The target is the major tail protein from the Terrabacteria group.

Target sequence: MATETKAKTIETKGKTITIASVIDVVGALATDSLSGEVYFMDTNKANGSTGQGTKNLKTVVEKGDRLVWTVIFLECEAYAAIDEIIIDKNYCEPEKKTYEGTDVSYWSGTVKKDVKFVPYTIKFKVGTRAESIPTASPLYLVGKDA

Starting binder sequence: GEREEILKLIDKMLDLSIKRIKKNAKSESELQFRFKRVVLQYIFVFARDNLNDDEDKAEFRSILQRKKEEIGMSDVVFDEILAILESI

The predicted pose of the binder on its target:
Amino acid sequence: MATETKAKTIETKGKTITIASVIDVVGALATDSLSGEVYFMDTNKANGSTGQGTKNLKTVVEKGDRLVWTVIFLECEAYAAIDEIIIDKNYCEPEKKTYEGTDVSYWSGTVKKDVKFVPYTIKFKVGTRAESIPTASPLYLVGKDA
Amino acid sequence: GEREEILKLIDKMLDLSIKRIKKNAKSESELQFRFKRVVLQYIFVFARDNLNDDEDKAEFRSILQRKKEEIGMSDVVFDEILAILESI
């Protein structure tokens, strides 16, 4: 009978999940809303994230995962950026960051504890508009077993 | 696996972006410029963190080649995009 020494180390460690926002800035300014002018995707579809390419993204996360929020905008002459991510800070504390060597910002935060179903809102700075525009409906972090 | 799903999503999201760009662009040159800007944003803020080996980059290049042909992008503009992709 062969005896096998336990050689496997603990392999599970936090992964990086990118959550991208694609924004039609002209449309958002014309309607003063984000109800039809933003779409989301994340890099965790393989582990069960749903709502890819819609305004209703649910990102599957585990404790220790690093989340990165980015913005892609469709206009040549207009700008959009994340102004605020509103989420229960017990689960994640997103902070604004800048890509090294650039003035391009992103937001990141670590999932601080296991998640069941956590809603959040993103407020976007859109063009020269004085006040940020929030997402029209919540986005979610969800647990692997949800 | 996981990176293949990311590339499939990028492929679909580029199609959605092209659809919007085609509706809004007033000329062929504007269409190419808007597409280039969108792709560079995908490369810069998304692909850098998620596509790490030469095979993933080659598959992304293949996706971009198909979109180039779809929208009639010039070789000069496309080569600029590829140079930036190779720089990451």

Every structure and binding effect described here is computed, not measured.

Glu5Trp/Gln41Glu/Phe44Ile in the binder: keep or toss? Toss; predicted binding is worse than for the reference, meaning the best design so far, here the starting binder. Binder Gln41 lies against target Ile72 and Phe73 and hydrogen-bonds to the Phe73 backbone, while Glu5 and Phe44 only graze the target. The mutant has no reliable bound position, so no single substitution can be blamed.

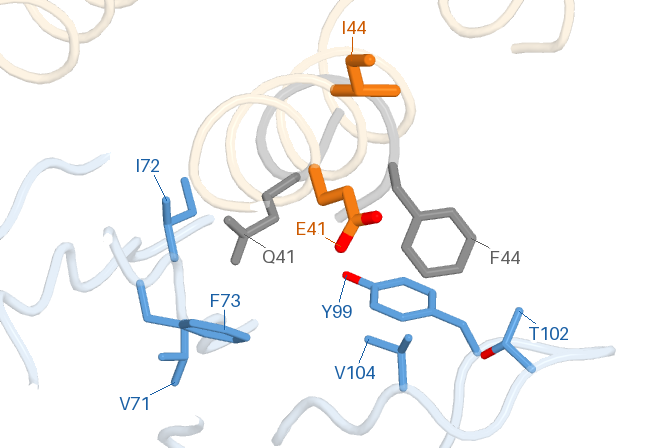
Gln41Glu and Phe44Ile overlaid on the reference pose near target Ile72, Phe73 and Tyr99, with old side chains gray, new ones orange and target residues blue. Only one of the repeated predictions is pictured each time, with dashes for its possible hydrogen bonds; the discussion ignores those that don't recur across predictions.

Is the Leu16Met/Gln41Leu/Phe44Tyr version a better binder than the reference? No, it is predicted to be poorer, and its placement is uncertain. A leucine side chain cannot reproduce the hydrogen bond from binder Gln41 to the target backbone, a plausible cost, although the other substitutions may contribute.

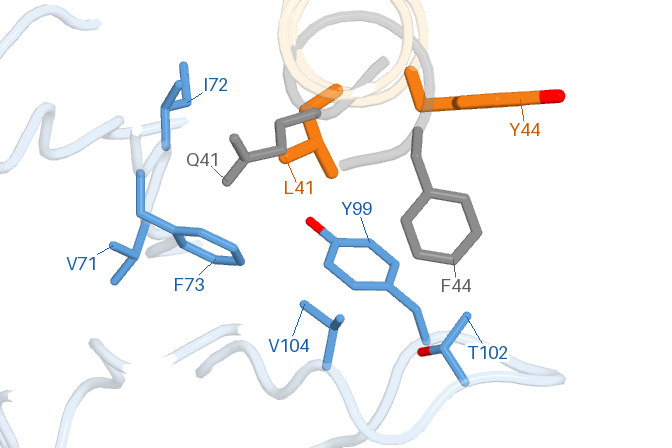
Gln41Leu and Phe44Tyr beside target Ile72, Phe73 and Tyr99.

Does Ile10Lys/Val38Gly favour or disfavour binding? It disfavours predicted binding, leaving no dependable pose. Binder Val38 rests on target Leu74, and binder Ile10 brushes target Met41. Glycine removes a nonpolar side chain and tends to loosen helices, while lysine brings charge near methionine; either could hurt.

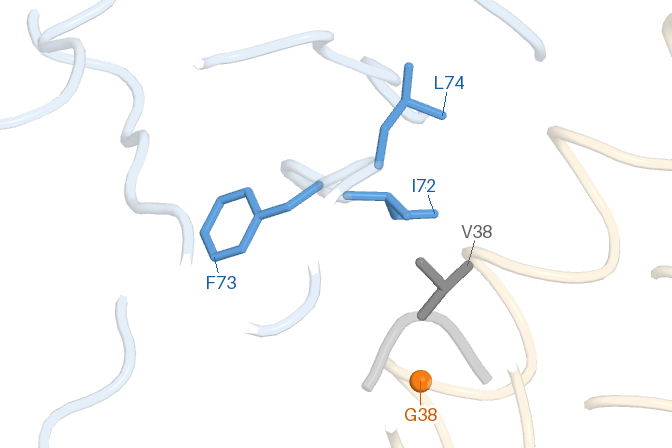
Val38Gly with target Ile72, Phe73 and Leu74.

How does Tyr42Met rate for binding? Harmful, by prediction. Tyr42, in the binder's second helix, sits against target Ile72, whereas the mutant cannot be placed with confidence. Flexible methionine may be a poor stand-in for the broad, rigid ring.

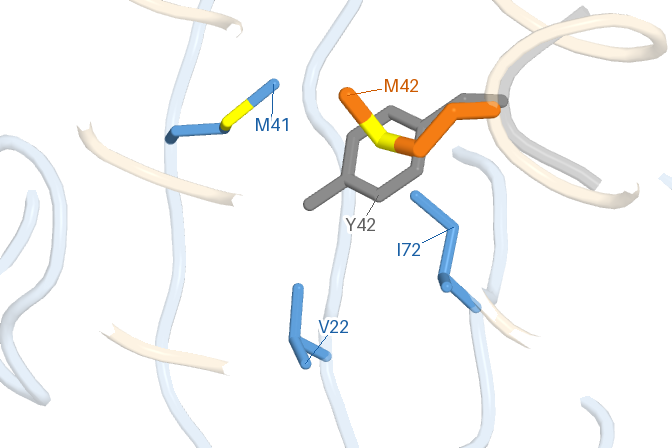
Tyr42Met near target Val22, Met41 and Ile72.

Leu9Lys: keep or toss? Toss; modelled binding worsens. Leu9, in the binder's first helix, contacts target Met41 and Gln52, and the mutant finds no convincing pose. A long, charged side chain probably sits badly beside nonpolar Met41.

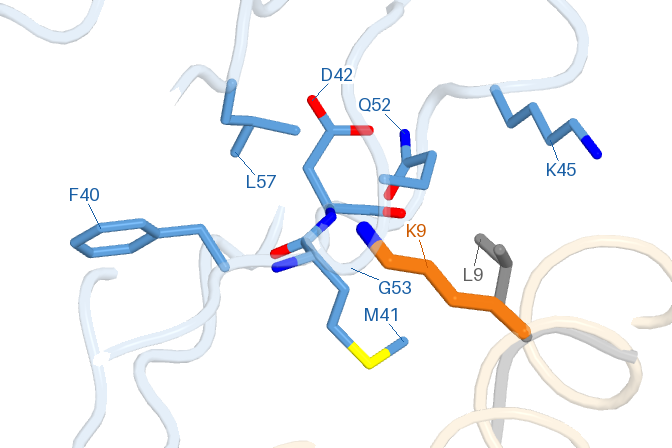
Leu9Lys overlaid on the reference pose near target Met41, Lys45 and Gln52.

Does Glu5Asp/Phe44Glu bind better than the reference? No, it is expected to bind less well. Binder Glu5 and Phe44 only skim target Lys45 and Tyr99, respectively, and the mutant's position is unresolved. Such light contacts explain little, though a carboxylate may be unwelcome beside the tyrosine ring.

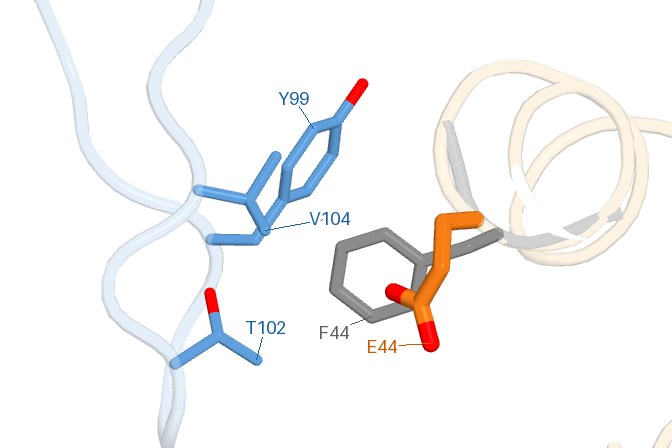
Phe44Glu overlaid on the reference pose near target Tyr99 and Val104.

Is binding favoured or disfavoured by Tyr42Asn/Val45Ile? It is predicted to be disfavoured, and no trustworthy pose emerges. Binder Tyr42 meets target Ile72, and binder Val45 meets target Thr70 and Tyr99. Losing the ring may again be costly, but crowding by isoleucine is also possible.

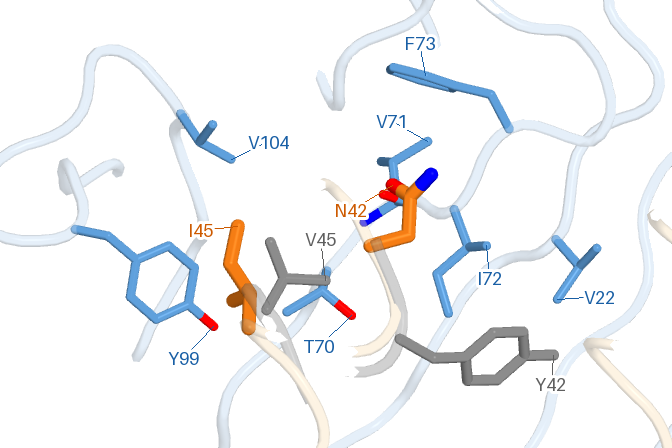
Tyr42Asn and Val45Ile with target Thr70, Ile72 and Tyr99.

How would you rate Asn50His? Beneficial for predicted binding, and this mutant becomes the reference. In a binder loop, Asn50 hydrogen-bonds to target Thr18 and touches Thr43. Histidine keeps both interactions and adds packing against target Thr16 and Thr18. Its ring seems to cover more of this threonine patch while remaining polar.

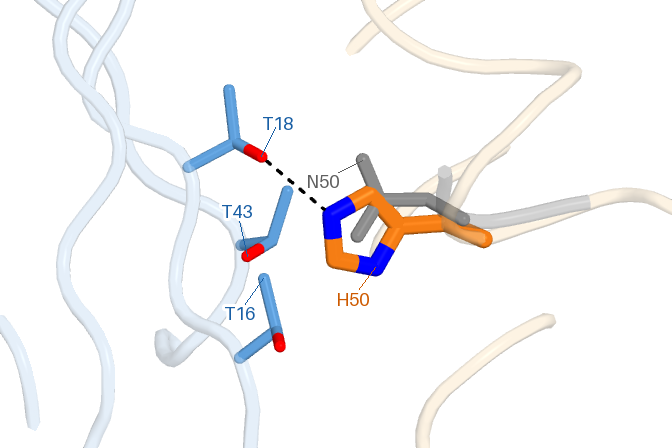
Asn50His among target Thr16, Thr18 and Thr43.

Glu5Asp/Arg20Val/Gln65Glu: keep or toss? Keep; computed binding improves greatly, making this the reference. Binder Arg20 forms salt bridges with target Asp24 and Glu37; valine gives these up and nestles against target Asp24 and Leu74. Along the same first helix, Lys23 now pairs with target Asp24, while Leu16 and Ser17 reach target Tyr39 and Leu74, respectively. A compact residue may let the helix settle closer. Binder Asp5 remains peripheral and Glu65 makes no lasting contact, but neither is excluded as a contributor.

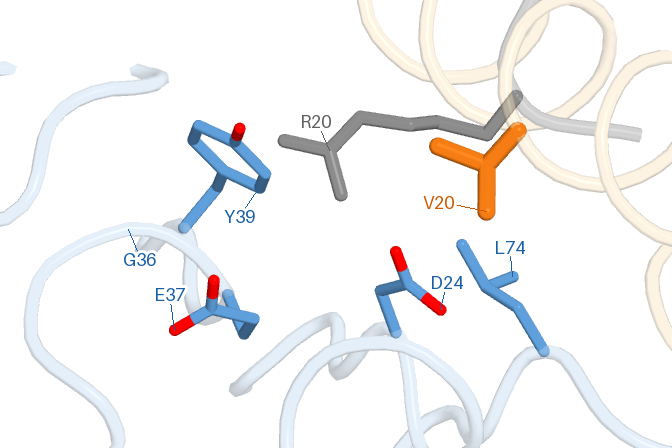
Arg20Val near target Asp24, Glu37, Tyr39 and Leu74.

Is Ile21Ala/Val45Leu a better binder than this reference? No, it is predicted to be far poorer. Binder Leu45 adds target Tyr99 to valine's contacts with Thr70 and Ile72, while Ala21 loses a faint touch on target Leu74. The binder shifts, and its Lys23 salt bridge to target Asp24 disappears. Extra bulk at position 45 may push it out of place.

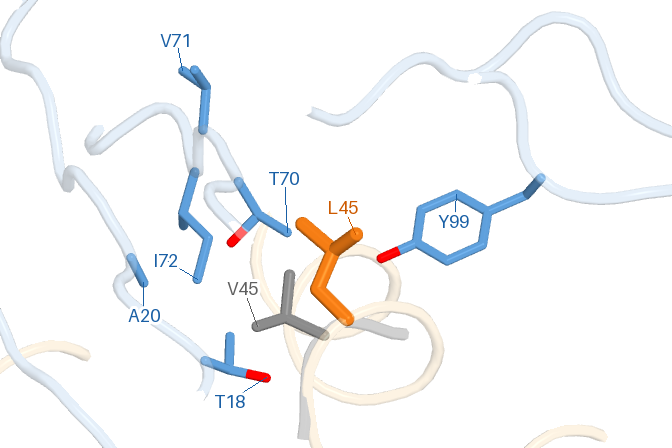
Val45Leu beside target Thr70, Ile72 and Tyr99.

Does Ile6Phe/Phe46Tyr favour or disfavour binding? It strongly disfavours modelled binding. Binder position 6 still touches target Thr43, and Tyr46 adds target Thr18 to Ala20, Met41 and Thr43, but binder Val45 loses target Ile72. The larger side chains may fit awkwardly, though these modest changes hardly explain so large a drop.

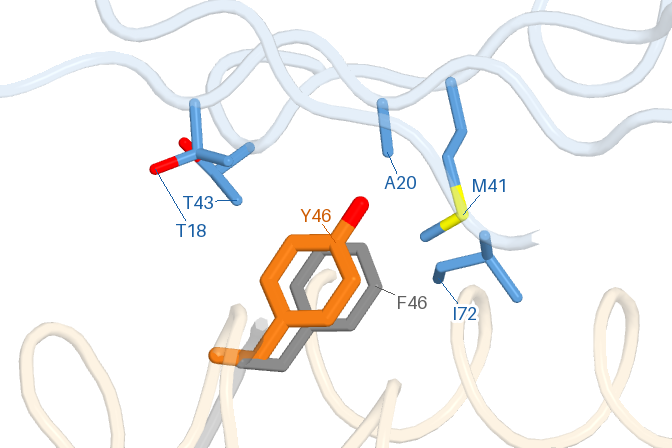
Phe46Tyr with target Thr18, Ala20, Met41 and Thr43.

How does Glu2Leu/Ile10Glu rate? Very harmful to predicted binding, with no credible bound arrangement. In the reference, binder Glu2 leans on target Ala46 and Ile10 grazes target Met41. As with Ile10Lys, charge at position 10 is a suspect, but neither mutant isolates it.

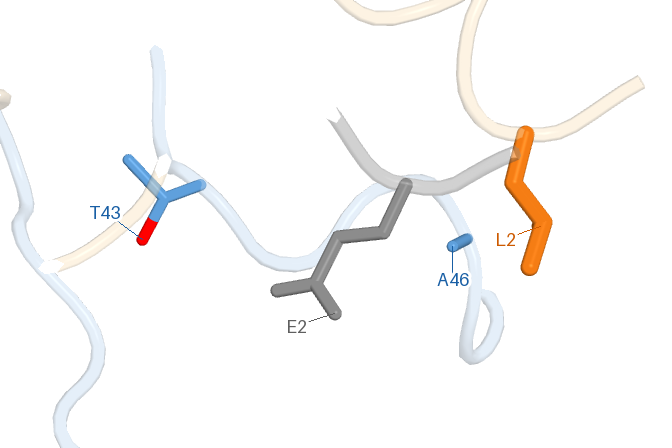
Glu2Leu near target Thr43 and Ala46.

Asp49Asn: keep or toss? Toss; predicted binding worsens sharply. This binder loop residue loses its charge and its slight touch on target Thr18. Elsewhere, binder Ser17 and Gln41 lose their packing against target Leu74 and Phe73, respectively, while binder Asn24 gains a hydrogen bond to target Glu75. The local contacts leave the size of the effect unexplained.

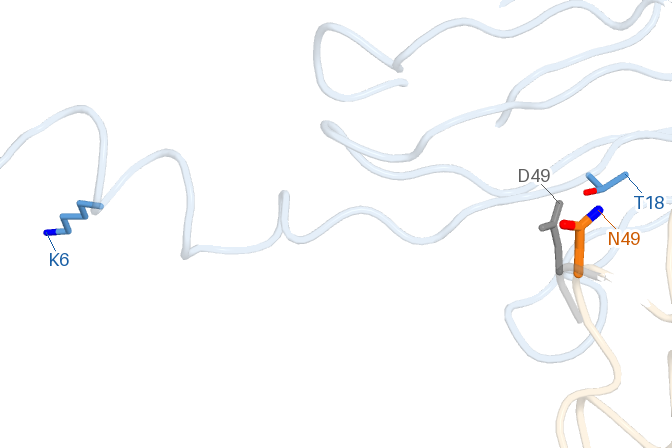
Asp49Asn with target Lys6 and Thr18.

Does the Arg3Lys/Phe44Ile version bind better than the reference? Yes, it is the better binder by prediction, and both substitutions carry forward. Binder position 3 has no stable target contact either way. Ile44 keeps target Tyr99 but drops Val104, and binder Phe46 loses target Ala20, so the contacts do not account for the gain.

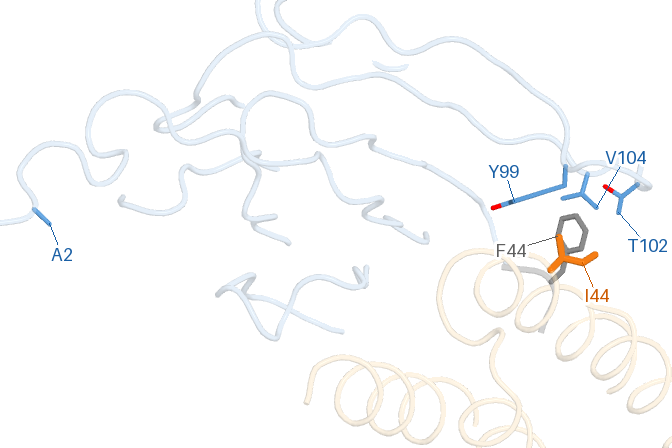
Phe44Ile beside target Tyr99, Thr102 and Val104.

Is binding favoured or disfavoured by Leu9Ser/Arg34Asn? Computed binding is favoured, and this mutant becomes the reference. In the binder's second helix, Arg34 forms a salt bridge with target Glu75 and touches Cys76; asparagine fits against both and hydrogen-bonds to the Cys76 backbone. Binder Ser9 keeps target Met41 but releases Gln52. Binder Asp5, Ile10 and Asn24 also gain contacts with target Lys45, Met41 and Glu75, respectively. Shorter side chains may allow a closer fit, though the credit cannot be divided.

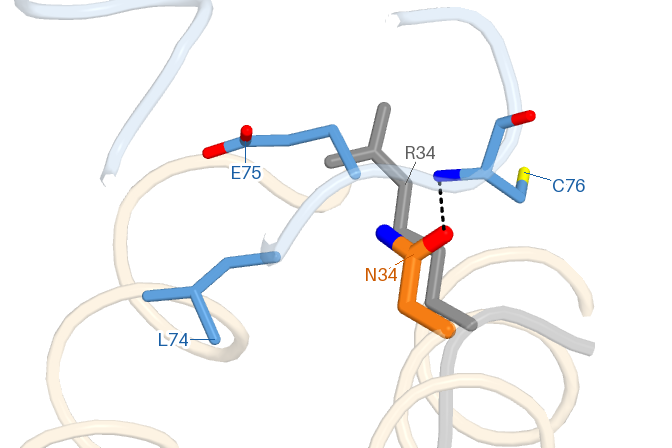
Arg34Asn with target Leu74, Glu75 and Cys76.

How would you rate Val45His/Asp49Gln? Very harmful, according to the prediction. Binder His45 gains hydrogen bonds to target Tyr99 and the Val71 backbone but loses valine's contact with target Ile72, while Gln49 stays at the fringe. The new bonds may not repay the burial of a polar ring, and removing the charge of binder Asp49 could also matter.

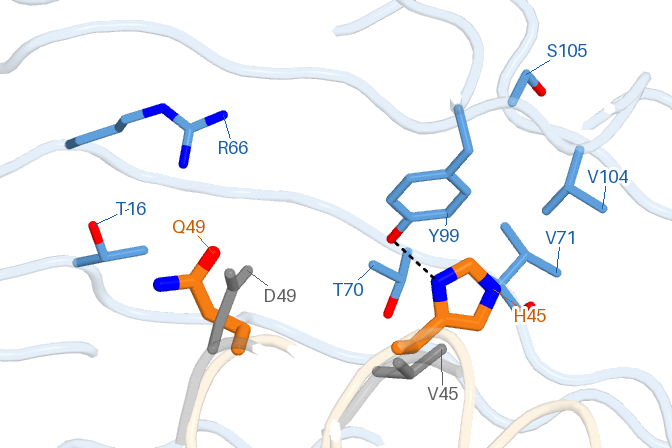
Val45His and Asp49Gln near target Thr16, Arg66, Thr70, Val71 and Tyr99.

Met13Ala/Val45His: keep or toss? Toss; expected binding falls steeply. Binder His45 makes the same trade as before. Binder Met13 spans target Val22, Tyr39, Phe40, Met41 and Gly53, whereas alanine offers only a hydrogen bond from its backbone to Tyr39. Binder Ser17 also bonds to target Tyr39 but leaves Leu74, and Asp5 and Ser9 lose packing. Both substitutions plausibly cost nonpolar contact.

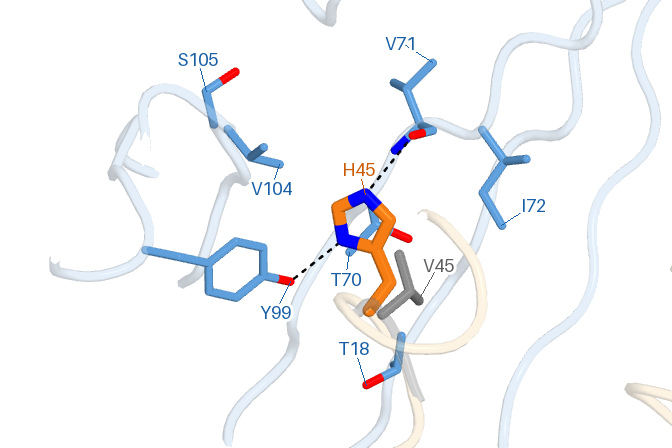
Val45His beside target Thr70, Val71, Ile72 and Tyr99.

The best design overall carries Arg3Lys/Glu5Asp/Leu9Ser/Arg20Val/Arg34Asn/Phe44Ile/Asn50His/Gln65Glu. It is predicted to bind far better than the starting binder, with a confidently modelled interface.

Final binder sequence: GEKEDILKSIDKMLDLSIKVIKKNAKSESELQFNFKRVVLQYIIVFARDHLNDDEDKAEFRSILERKKEEIGMSDVVFDEILAILESI

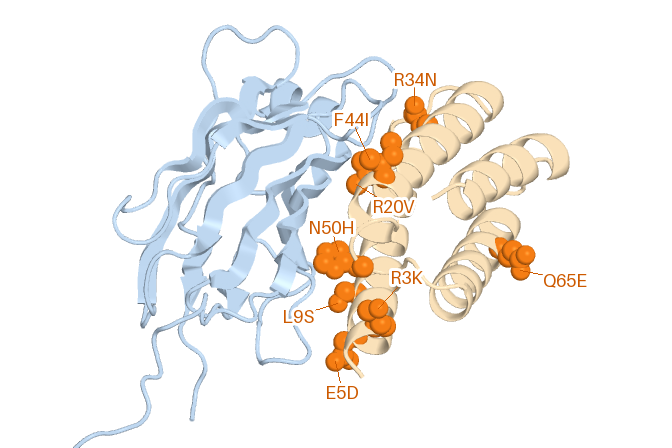
The whole final complex, with the target pale blue, the binder pale orange and side chains that differ from the start as orange spheres.

For this target, the predictions favour a binder with two helices and a loop fitted closely against its strands and neighbouring loops. On the first helix, they favour long, nonpolar Met13 over target Tyr39 and Met41, uncharged residues at positions 9 and 10, and compact Val20 by target Leu74, with Lys23 pairing with target Asp24. On the second, they favour Asn34 and Gln41 as hydrogen-bond partners for the target backbone, Val38 on target Leu74, Ile44 on target Tyr99, and aromatic Tyr42 with small, nonpolar Val45 on target Ile72. Binder Phe46 covers target Met41 and Thr43. In the loop, they favour acidic Asp49 and the polar ring of His50 against the target's threonines.

Single substitutions argue against lysine at binder position 9, methionine at 42 and asparagine at 49. Less directly, combined substitutions warn against charge at 10, trimming 13 or 38, replacing Gln41, and enlarging 45 or 46. Added contacts do not ensure better predicted binding, particularly when binder position 45 loses its hold on target Ile72.